# Designing a nanobody against Arabidopsis THO6

The target is THO complex subunit 6 (THO6) from Arabidopsis thaliana.

Target sequence: MYGDATNWNEDEYRESILKEREIETRTVFRTAWAPPARISNPDAFVVASSDGTLAFHSLNSLVSQSASFGYSKGQDVMVAEPERVVRAHEGPAYDVKFYGEDEDALLLSCGDDGRVRGWKWREFAESDVSLHLKENHLKPLLELINPQHKGPWGALSPMPEINAMSVDPQSGSVFTAAGDSCAYCWDVESGKIKMTFKGHSDYLHTVVSRSSASQILTGSEDGTARIWDCKTGKCVKVIGSQDKKSRLRVSSMALDGSESWLVCGQGKNLALWNLPASECVQTIPIPAHVQDVMFDEKQILTVGAEPLLRRFDLNGALLSQIHCAPCSVFSISLHPAGVVAVGGYGGIVDVISQFGSHLCTFRSSSL

Starting nanobody, numbered sequentially along the chain: DVQLVESGGGLVQAGGSLRLSCAASGFTFSRYTMYWGRQAPGKGREWVSGISYSGSRTYYASSVKGRFTISRDNAKNTLYLQMNNLKPEDTALYYCARWKSGDYEFDYWGQGTQVTVSS

Backbone model:
């Protein structure tokens, strides 16, 4: 007469295992703190994942969930439901940036499908009235599409992926680093390319704008970084070696606030450049491949193919080393209040206070 | 030394199926978009299908769409083409080719594998 509890448990158990495997095979490629980033209590951030989704999370909600979550022996990582999720790309979403500084900012994403898509952040974050339609209702306000190129045998190129974006706050231009070995400057309002930066011999990993000099910097699989004049589109400097035997991809770059210091992650090294002097002043060896870098004032934050967030001064001295939950980390996001989000393998995001303590660790739920 | 070695061709009746393989060596296979192309007797080469480096995006010529499926196994450095519902006009020497993104060219291709479809 009474139902068999093992039958209902088996079906639910099977579904939970399949969902868990899907979540565990994801990678977080980028996190970004949402505007207004100058609020003293960082709260909202966005996660871009290998499944092509963007997920909005509230730090306050995550911390509350984490405090009530019971960890058992065996390393369970909390799976968190996002406040909002959209499918932004076919294939991985590689980068997110905000265009603007307030609640009217655009949330920009780029991915493997060769597109930049943009949403009004207010609508993405505050669409409570349409909760039952949230995935299918919110259409992008903006779409930028990489050019395809004619190839041999009647083929068109694949749509070149977009691996990274940079927004120049002074000009309002958006720059993309593409899989066709080019960087592009986009006019956001028209959706058209204003400038093409061609010269690398392999795909680009990273692009950084240098507003003070009307320049951008690109890092490539070809082992070089390049500095480009945004007015002419011409390369003004090549950093590194194109020799096949010694080339190491330039995976990430960052400028300090003065735009005089450049850090490049290249293979298992950080190379620190003083740009006015055109001089590499320091090379810092890293035990694992470098996957992201950034400046915090005059200090360098780095992550890579290891579960560590490292901090260095300009002299190359290690200032701190914090264990991160992802076994390989692809993204550092620093809030002005000093809170850091890192993301990587397993769909894991780790949020670290300005004092180095872990505020929460979670896997972002997917669609 | 970049090498691409096609295999799996043969003689098959119309409506039949074949699966082609391309073994890649001498480069980091998982970083390259790959294509299948073919050359019928007395004709120029034409593209057949392409697949992005991650495998997430696939491309097909209109003449084979719905009948052919391209795939890759990056752990085994192998590219595949499943060909179903073969027609006599599919008779050709089939090549796998590596796409060079910076030059918009195929920079390497193999010797090819012959596919012959009898009516």
């Amino acid at each position: 007469m009474y139902g068999d509890a093992t039958n209902w448990n088996e079906d639910e158990y099977r579904e939970s295992i399949l969902k868990e495997r899907e979540i565990e095979t994801r990678t977080v490629f980028r996190t970004a703190w949402a505007p207004p980033a100058r609020i003293s209590n960082p709260d909202a951030f966005v996660v871009a994942s290998s499944d092509g989704t963007l997920a909005f999370h509230s730090l306050n909600s995550l911390v509350s969930q984490s405090a009530s979550f019971g960890y058992s022996k065996g390393q369970d990582v909390m799976v968190a439901e996002p406040e909002r999720v959209v499918r932004a790309h076919e294939g991985p979403a590689y980068d997110v940036k905000f265009y603007g500084e307030d609640e009217d900012a655009l949330l920009l994403s780029c991915g493997d499908d060769g597109r930049v898509r943009g949403w009004k952040w207010r609508e993405f974050a505050e669409s409570d009235v349409s909760l039952h339609l949230k995935e299918n209702h919110l259409k992008p306000l903006l779409e930028l599409i990489n050019p395809q190129h004619k190839g041999p045998w009647g083929a068109l190129s694949p749509m070149p992926e977009i691996n990274a974006m940079s927004v120049d706050p002074q000009s309002g231009s958006v720059f993309t680093a593409a899989g066709d070995s080019c960087a592009y400057c986009w006019d956001v309002e028209s959706g058209k390319i204003k400038m093409t930066f061609k010269g690398h011999s392999d795909y680009l990993h990273t692009v950084v704008s240098r507003s003070s000099a009307s320049q951008i910097l690109t890092g490539s699989e070809d082992g070089t970084a390049r500095i480009w004049d945004c007015k002419t589109g011409k390369c003004v400097k090549v950093i590194g070696s194109q020799d096949k035997k010694s080339r190491l991809r330039v995976s990430s770059m960052a400028l300090d606030g003065s735009e005089s210091w450049l850090v490049c992650g290249q293979g298992k090294n950080l190379a620190l450049w003083n740009l006015p002097a055109s001089e590499c002043v320091q090379t810092i060896p890293i035990p694992a491949h470098v996957q992201d870098v950034m400046f915090d004032e005059k200090q360098i934050l780095t992550v890579g193919a290891e579960p560590l967030l490292r901090r260095f001064d300009l002299n190359g001295a290690l200032l701190s080393q914090i264990h991160c939950a992802p076994c390989s980390v692809f993204s550092i996001s620093l809030h002005p209040a000093g809170v850091v989000a890192v993301g990587g393998y397993g769909g894991i995001v780790d949020v670290i206070s300005q004092f180095g303590s872990h505020l929460c660790t979670f896997r972002s739920s997917s669609l | 030394d970049v090498q691409l070695v096609e295999s799996g061709g043969g003689l098959v009746q119309a409506g039949g199926s074949l699966r082609l393989s391309c073994a890649a060596s001498g480069f980091t296979f998982s970083r390259y978009t790959m294509y299948w192309g073919r050359q019928a007797p007395g004709k120029g080469r034409e593209w057949v299908s392409g697949i992005s480096y991650s495998g997430s995006r696939t491309y097909y010529a209109s003449s084979v769409k719905g009948r052919f499926t391209i795939s890759r196994d990056n752990a085994k450095n192998t590219l595949y083409l499943q060909m179903n519902n073969l027609k006599p006009e599919d008779t050709a020497l089939y090549y796998c080719a590596r796409w060079k993104s910076g030059d918009y060219e195929f920079d390497y291709w193999g010797q090819g594998t012959q596919v012959t479809v009898s009516s």

Every structure and verdict here comes from computed predictions, with no affinity measured.

## R31N + Y104F + E105Y

In the starting nanobody, CDR1's Arg31 forms a salt bridge with target Glu221. In CDR3, Tyr104 packs against and hydrogen-bonds to target His149, while Glu105 grazes target Pro152.

Predicted binding is weaker, so the starting sequence remains the working design. The variant cannot be placed reliably on THO6. Losing the arginine's charge or the tyrosine's hydroxyl could matter, but their effects cannot be separated.

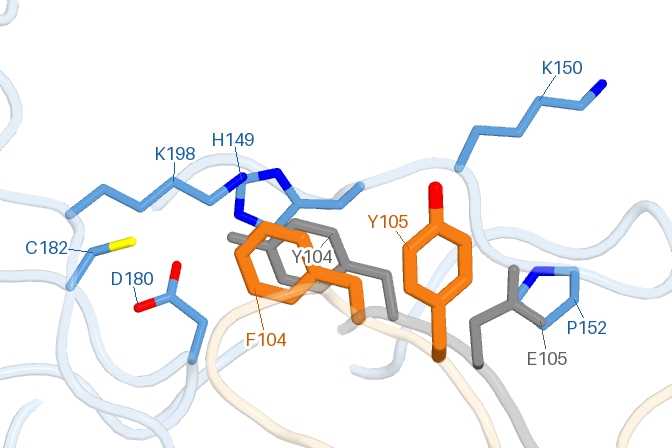
Y104F and E105Y near target His149, Lys150 and Pro152, with old side chains gray, new ones orange and target residues blue. In every panel, a dashed line is a polar contact in that particular model; the text follows the consensus of the predictions, so the two can differ.

## T33A + R98K + K100R

Thr33 in CDR1 rests against target Pro158. In CDR3, Arg98 has no lasting contact and Lys100 only brushes target Ser201.

This variant outperforms the start in silico and becomes the working design. Ala33 still meets Pro158, while Lys98 and Arg100 find no steady partner. Elsewhere, the binder's Gly102 backbone gains a hydrogen bond to target Ser181, and its Arg57 loses one to the backbone of target Asp113. A methyl group appears sufficient at position 33, though no single replacement can take the credit.

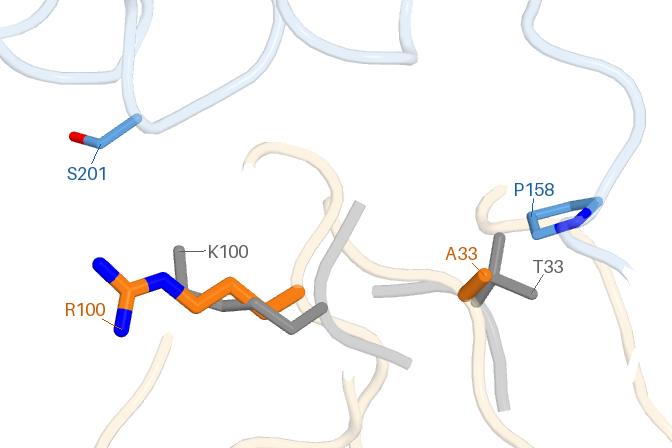
T33A and K100R with target Pro158 and Ser201.

## G102D + Y104S + F106W

These replacements all fall in CDR3. Gly102 bonds through its backbone to target Ser181, Tyr104 engages target His149, and Phe106 lies against target Pro152 and Trp153.

Predicted affinity falls, and the variant is dropped. No dependable binding geometry emerges. Reduced flexibility at 102, a missing ring at 104 and extra bulk at 106 are all possible causes.

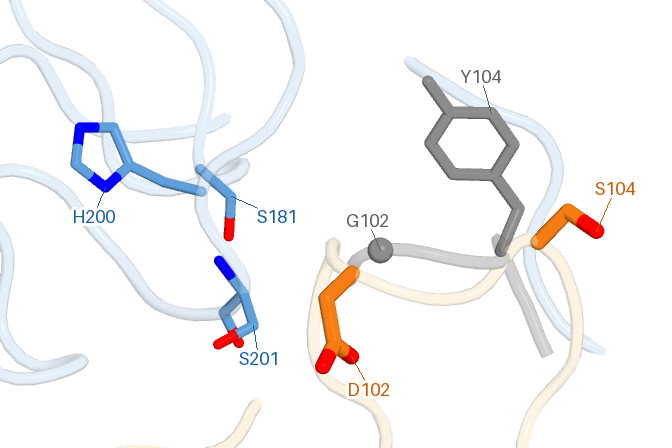
Y104S and G102D, with the old binder overlaid on the new pose, near target Ser181, His200 and Ser201.

## S101H + Y104K

CDR3's Ser101 contacts target Asp180 and hydrogen-bonds to target Ser181, while Tyr104 holds its ring against target His149.

The pair is inferior by the score and is set aside. The modelled complex is too uncertain for its contacts to be read. Each variant so far that replaces Tyr104 loses ground, which suggests the tyrosine matters, although other replacements always accompany it.

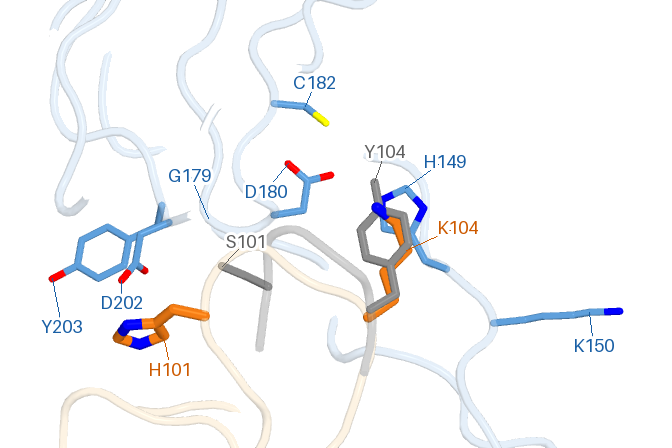
Y104K and S101H with target His149, Asp180 and Asp202.

## S30E + S54K + K98R + R100K

Ser54 in CDR2 hydrogen-bonds to target Asp112. The binder's Ser30, Lys98 and Arg100 have no stable partners, and the latter two revert to their starting identities.

Predicted binding is stronger, and all four replacements carry forward. Lys54 now bonds to target Tyr94, Lys100 skims target Ser201, and Glu30 and Arg98 make no steady contact. The binder also loses hydrogen bonds from Tyr53 to target Tyr94 and Asp112, and from Gly102 to target Ser181. A lysine may suit the acidic surroundings of Asp112, but the contacts do not clearly explain the gain.

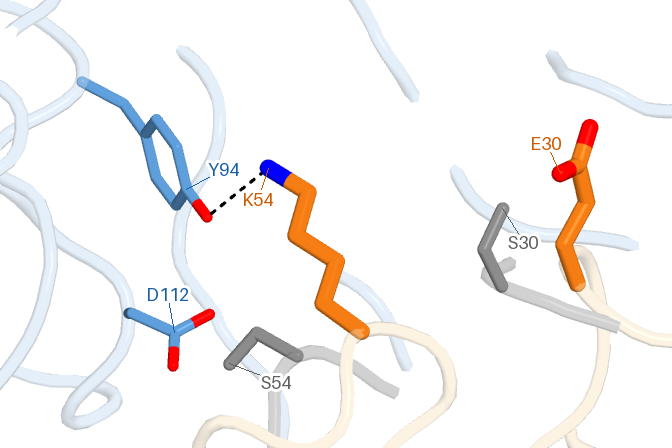
S54K and S30E, with target Tyr94 and Asp112.

## S52K + K54S

This variant shifts the CDR2 lysine from position 54, where it bonds to target Tyr94, to position 52, where serine has no regular partner.

Predicted affinity is about the same, so the working design stands. Lys52 forms salt bridges with target Asp112 and Glu161 and bonds to the target backbone at Asp112 and Met159. Ser54 hardly reaches Asp112. Gains at one position may offset losses at the other.

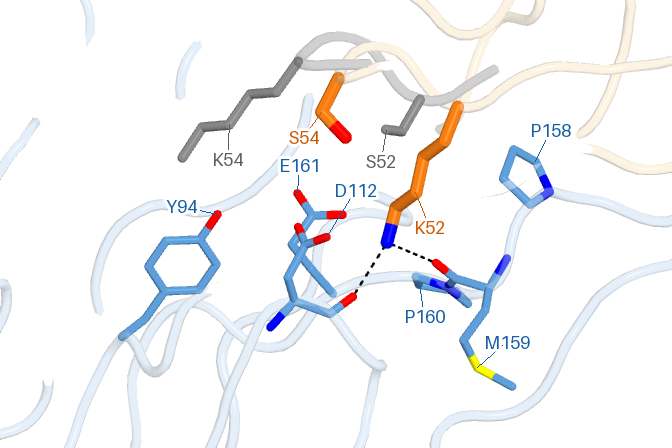
S52K and K54S among target Tyr94, Asp112, Met159 and Glu161.

## A33H + G102D

In the working design, Ala33 only grazes target Pro158, and Gly102 lightly contacts target Asp180, Ser181 and Lys198.

The variant performs comparably in silico and is not kept. His33 packs against Pro158, while Asp102 meets target Ser201 and bonds through its backbone to Lys198. Binder Arg57 trades packing on target Asp113 for a salt bridge with target Glu161. The added contacts bring no clear benefit.

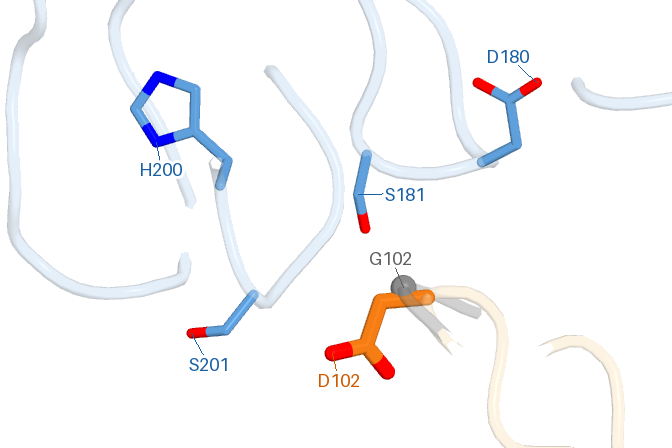
G102D beside target Asp180, Ser181, His200 and Ser201.

## F106L

Leucine replaces CDR3's Phe106, whose ring sits against target Pro152 and Trp153.

Predicted binding is far weaker, and phenylalanine stays. The variant has no trustworthy pose, but here the loss belongs to a single replacement. Leucine is also hydrophobic, so the likely missing ingredient is the broad, flat aromatic face that fits against proline and tryptophan rings.

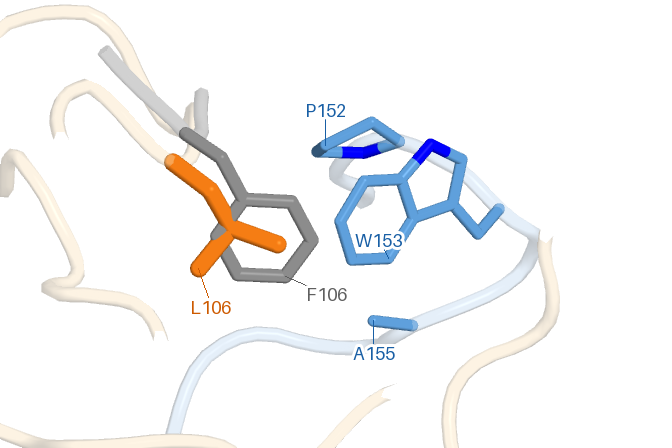
F106L with target Pro152, Trp153 and Ala155.

## T28D + E30S + S101Q

Thr28 and Glu30 in CDR1 make no sustained contact with THO6. Ser101 in CDR3 hydrogen-bonds to target Ser181.

By the score this is roughly a tie, and the working design is unchanged. Asp28 and Ser30 remain unengaged, and Gln101 only skims target Gly179, Asp180 and Ser181. The serine's hydrogen bond therefore seems dispensable.

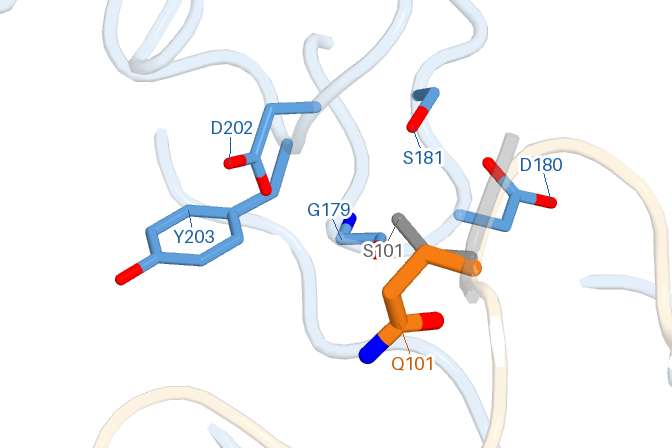
S101Q near target Gly179, Asp180 and Ser181.

## R57H + E105T

CDR2's Arg57 leans on target Asp113, and CDR3's Glu105 has a glancing contact with target Pro152.

Predicted affinity holds about level, and neither replacement is kept. His57 hydrogen-bonds to target Asp112 and packs against both it and Asp113, while Thr105 settles on Pro152. In the framework, Arg19 gains salt bridges to target Glu10 and Asp11 but approaches the like charge of target Arg14, and Trp47 loses its packing on target Trp153. These changes may cancel out.

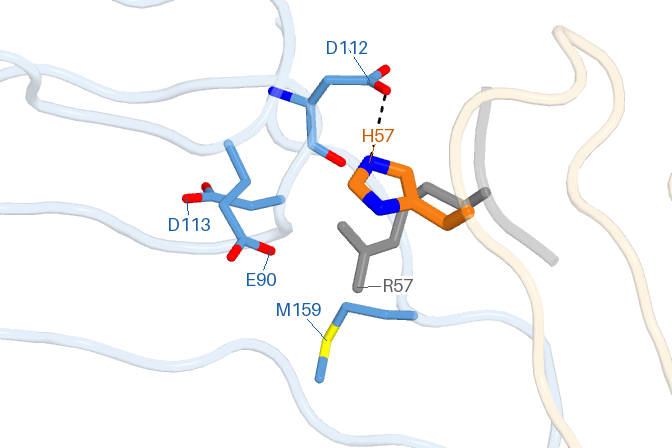
R57H with target Glu90, Asp112, Asp113 and Met159.

## E30S + K100S + S101K

Here the CDR3 lysine moves one place along. Beforehand, Lys100 brushes target Ser201, Ser101 bonds to target Ser181, and CDR1's Glu30 has no steady partner.

Predicted affinity rises slightly, making this the working design. Lys101 packs against target Asp202 and forms a salt bridge with it, while Ser30 and Ser100 stay unengaged. The new charge pair is a plausible source of the small gain, though it is not tested alone.

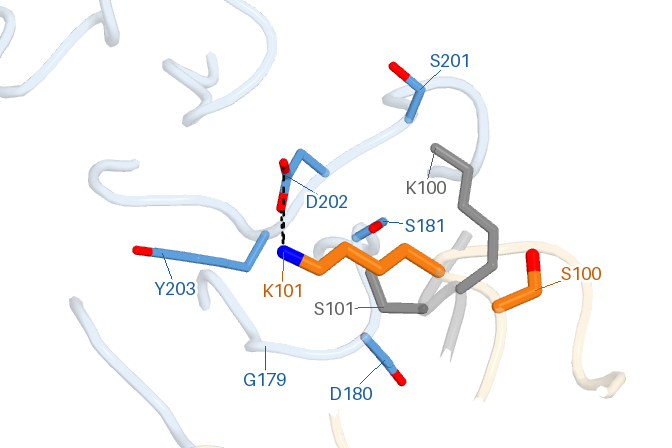
S101K and K100S near target Ser181, Ser201 and Asp202.

## S62D + S100K + K101Y

Neither framework Ser62 nor CDR3's Ser100 holds on to THO6, whereas Lys101 pairs with target Asp202.

The variant underperforms in silico and is discarded. Tyr101 rests against target Asp180, and Asp62 and Lys100 find no stable partners. Losing the salt bridge is the likely cost, and a lysine one position earlier apparently cannot make up for it.

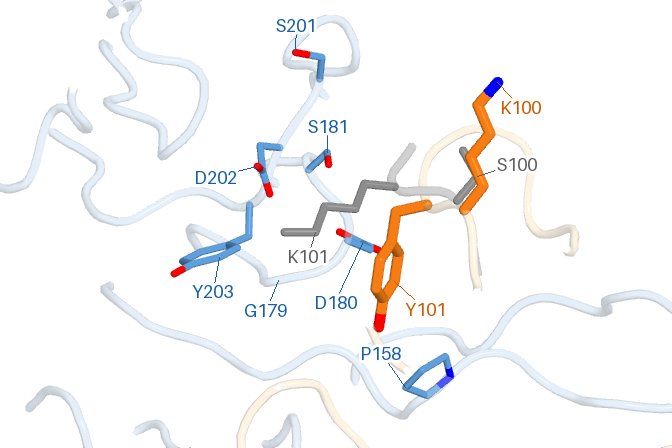
K101Y and S100K with target Asp180, Ser201 and Asp202.

## A33Y + K54S + S62D

Binder Ala33 just reaches target Pro158. Lys54 at this stage has a hydrogen bond to target Tyr94 and a salt bridge with target Asp112, while Ser62 has no lasting contact.

Predicted binding is essentially unchanged, and the working design stays. Tyr33 packs against Pro158, Ser54 hydrogen-bonds to Asp112, and Asp62 remains unengaged. Binder Trp99 loses its own packing on Pro158, so one aromatic residue may simply be standing in for another.

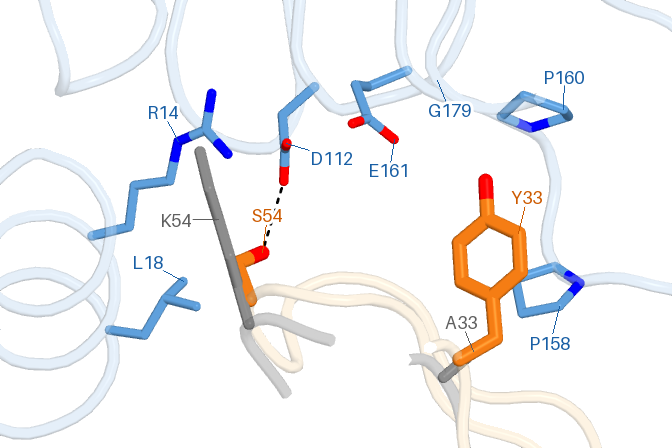
A33Y and K54S with target Asp112, Pro158 and Glu161.

## K54S + S62D

The same CDR2 and framework replacements now appear with Ala33 left alone. They remove Lys54, the partner of target Tyr94 and Asp112, and put a charge at the unengaged position 62.

Again the score shows little difference, and nothing carries forward. Ser54 only grazes Asp112, and Asp62 has no steady contact. Lys54 thus appears nonessential in this setting, and comparison with the previous variant suggests that Tyr33 adds little.

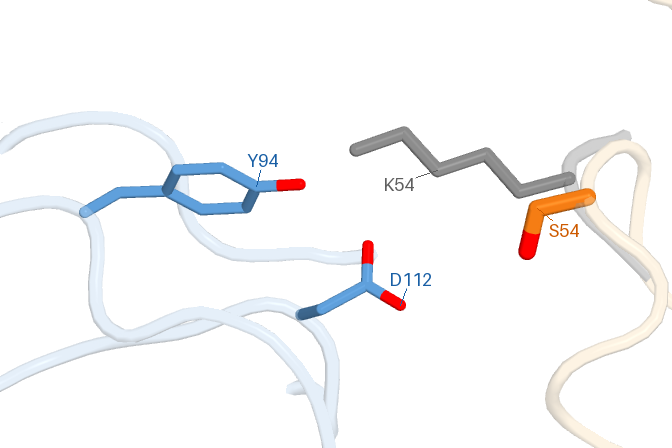
K54S beside target Tyr94 and Asp112.

## T28D + S100K + K101Y

Tyrosine again replaces Lys101, the partner of target Asp202, alongside changes at the binder's unengaged Thr28 and Ser100.

Predicted affinity falls, so the working design is retained. Tyr101 once more lies against target Asp180, with no firm contact from Asp28 or Lys100. Both variants containing S100K + K101Y lose ground, while T28D and S62D each also occur in neutral variants, which points to the shared pair.

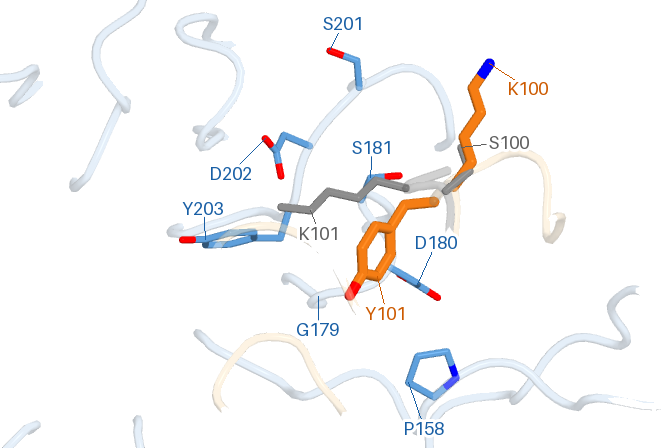
K101Y and S100K near target Asp180, Ser181 and Asp202.

## S52K

CDR2's Ser52, which has no consistent contact with THO6, becomes lysine. This time Lys54 stays in place.

The variant is superior by the score and becomes the working design. Lys52 packs along target Pro158, hydrogen-bonds to the backbone of target Met159 and forms a salt bridge with target Glu161. Its length and charge probably let it reach partners that serine cannot. The earlier, neutral S52K variant also removed Lys54 and differed at positions 30, 100 and 101, so the benefit seems to depend on context.

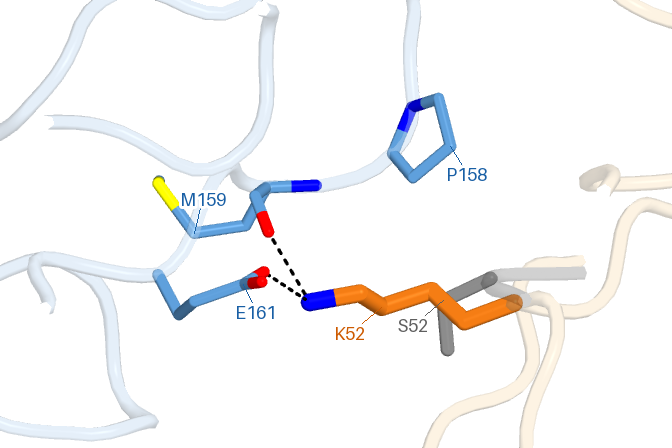
S52K with target Pro158, Met159 and Glu161.

## F106M

Flexible methionine replaces CDR3's Phe106, which now contacts target Pro152, Trp153 and Ala155.

Predicted binding is weaker, and Phe106 is kept. Met106 still meets Pro152 and Trp153 but loses Ala155, and binder Glu105 stops packing on Pro152. New contacts elsewhere do not compensate. Together with the leucine result, this suggests that the site prefers the shape of a phenyl ring.

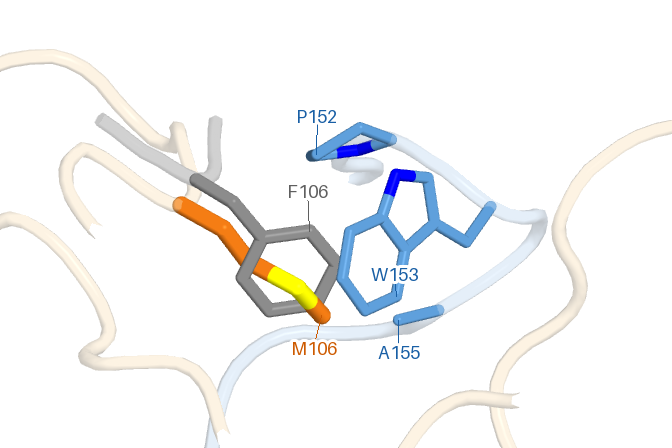
F106M against target Pro152, Trp153 and Ala155.

## T33A + S52K + S54K + K100S + S101K

The best design overall is the one produced by the lone S52K replacement, and it carries these five net changes. Its predicted binding is far stronger than that of the starting nanobody, although confidence in the modelled interface is only moderate.

Final sequence: DVQLVESGGGLVQAGGSLRLSCAASGFTFSRYAMYWGRQAPGKGREWVSGIKYKGSRTYYASSVKGRFTISRDNAKNTLYLQMNNLKPEDTALYYCARWSKGDYEFDYWGQGTQVTVSS

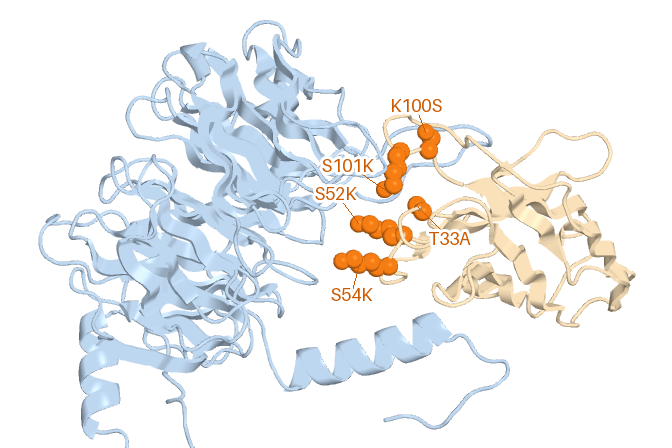
The whole final complex, with THO6 pale blue, the nanobody pale orange and side chains that differ from the start as orange spheres.

## What THO6 wants from a binder

The predictions favor an aromatic surface around the target loop from Gly151 to Pro158. Target Trp153 is met by the binder's framework residues Arg45, Trp47, Tyr95 and Trp109, together with CDR3's Ala97 and Phe106. Binder Tyr35, Tyr59 and Trp99 gather at target Pro158. Of these binder positions only 106 is varied, and phenylalanine is preferred there over methionine and, by a wide margin, leucine.

Around that core, the predictions favor long, positively charged side chains that reach acidic partners. The clearest case is Lys52 with target Glu161, in a design that retains Lys54. Lys101 with target Asp202 has less direct support. The final model also pairs binder Arg31 with target Glu221 and binder Arg57 with target Asp112, though a variant with histidine at 57 does about as well as its parent.

Alanine suffices at binder position 33, and positions 28, 30 and 62 appear tolerant. The changes to avoid are swapping Phe106 for an aliphatic residue, moving the lysine from 101 to 100 with tyrosine in its place, and, more tentatively, replacing Tyr104 beside target His149. Extra contacts alone are a poor guide, since several variants gain them with no rise in predicted affinity.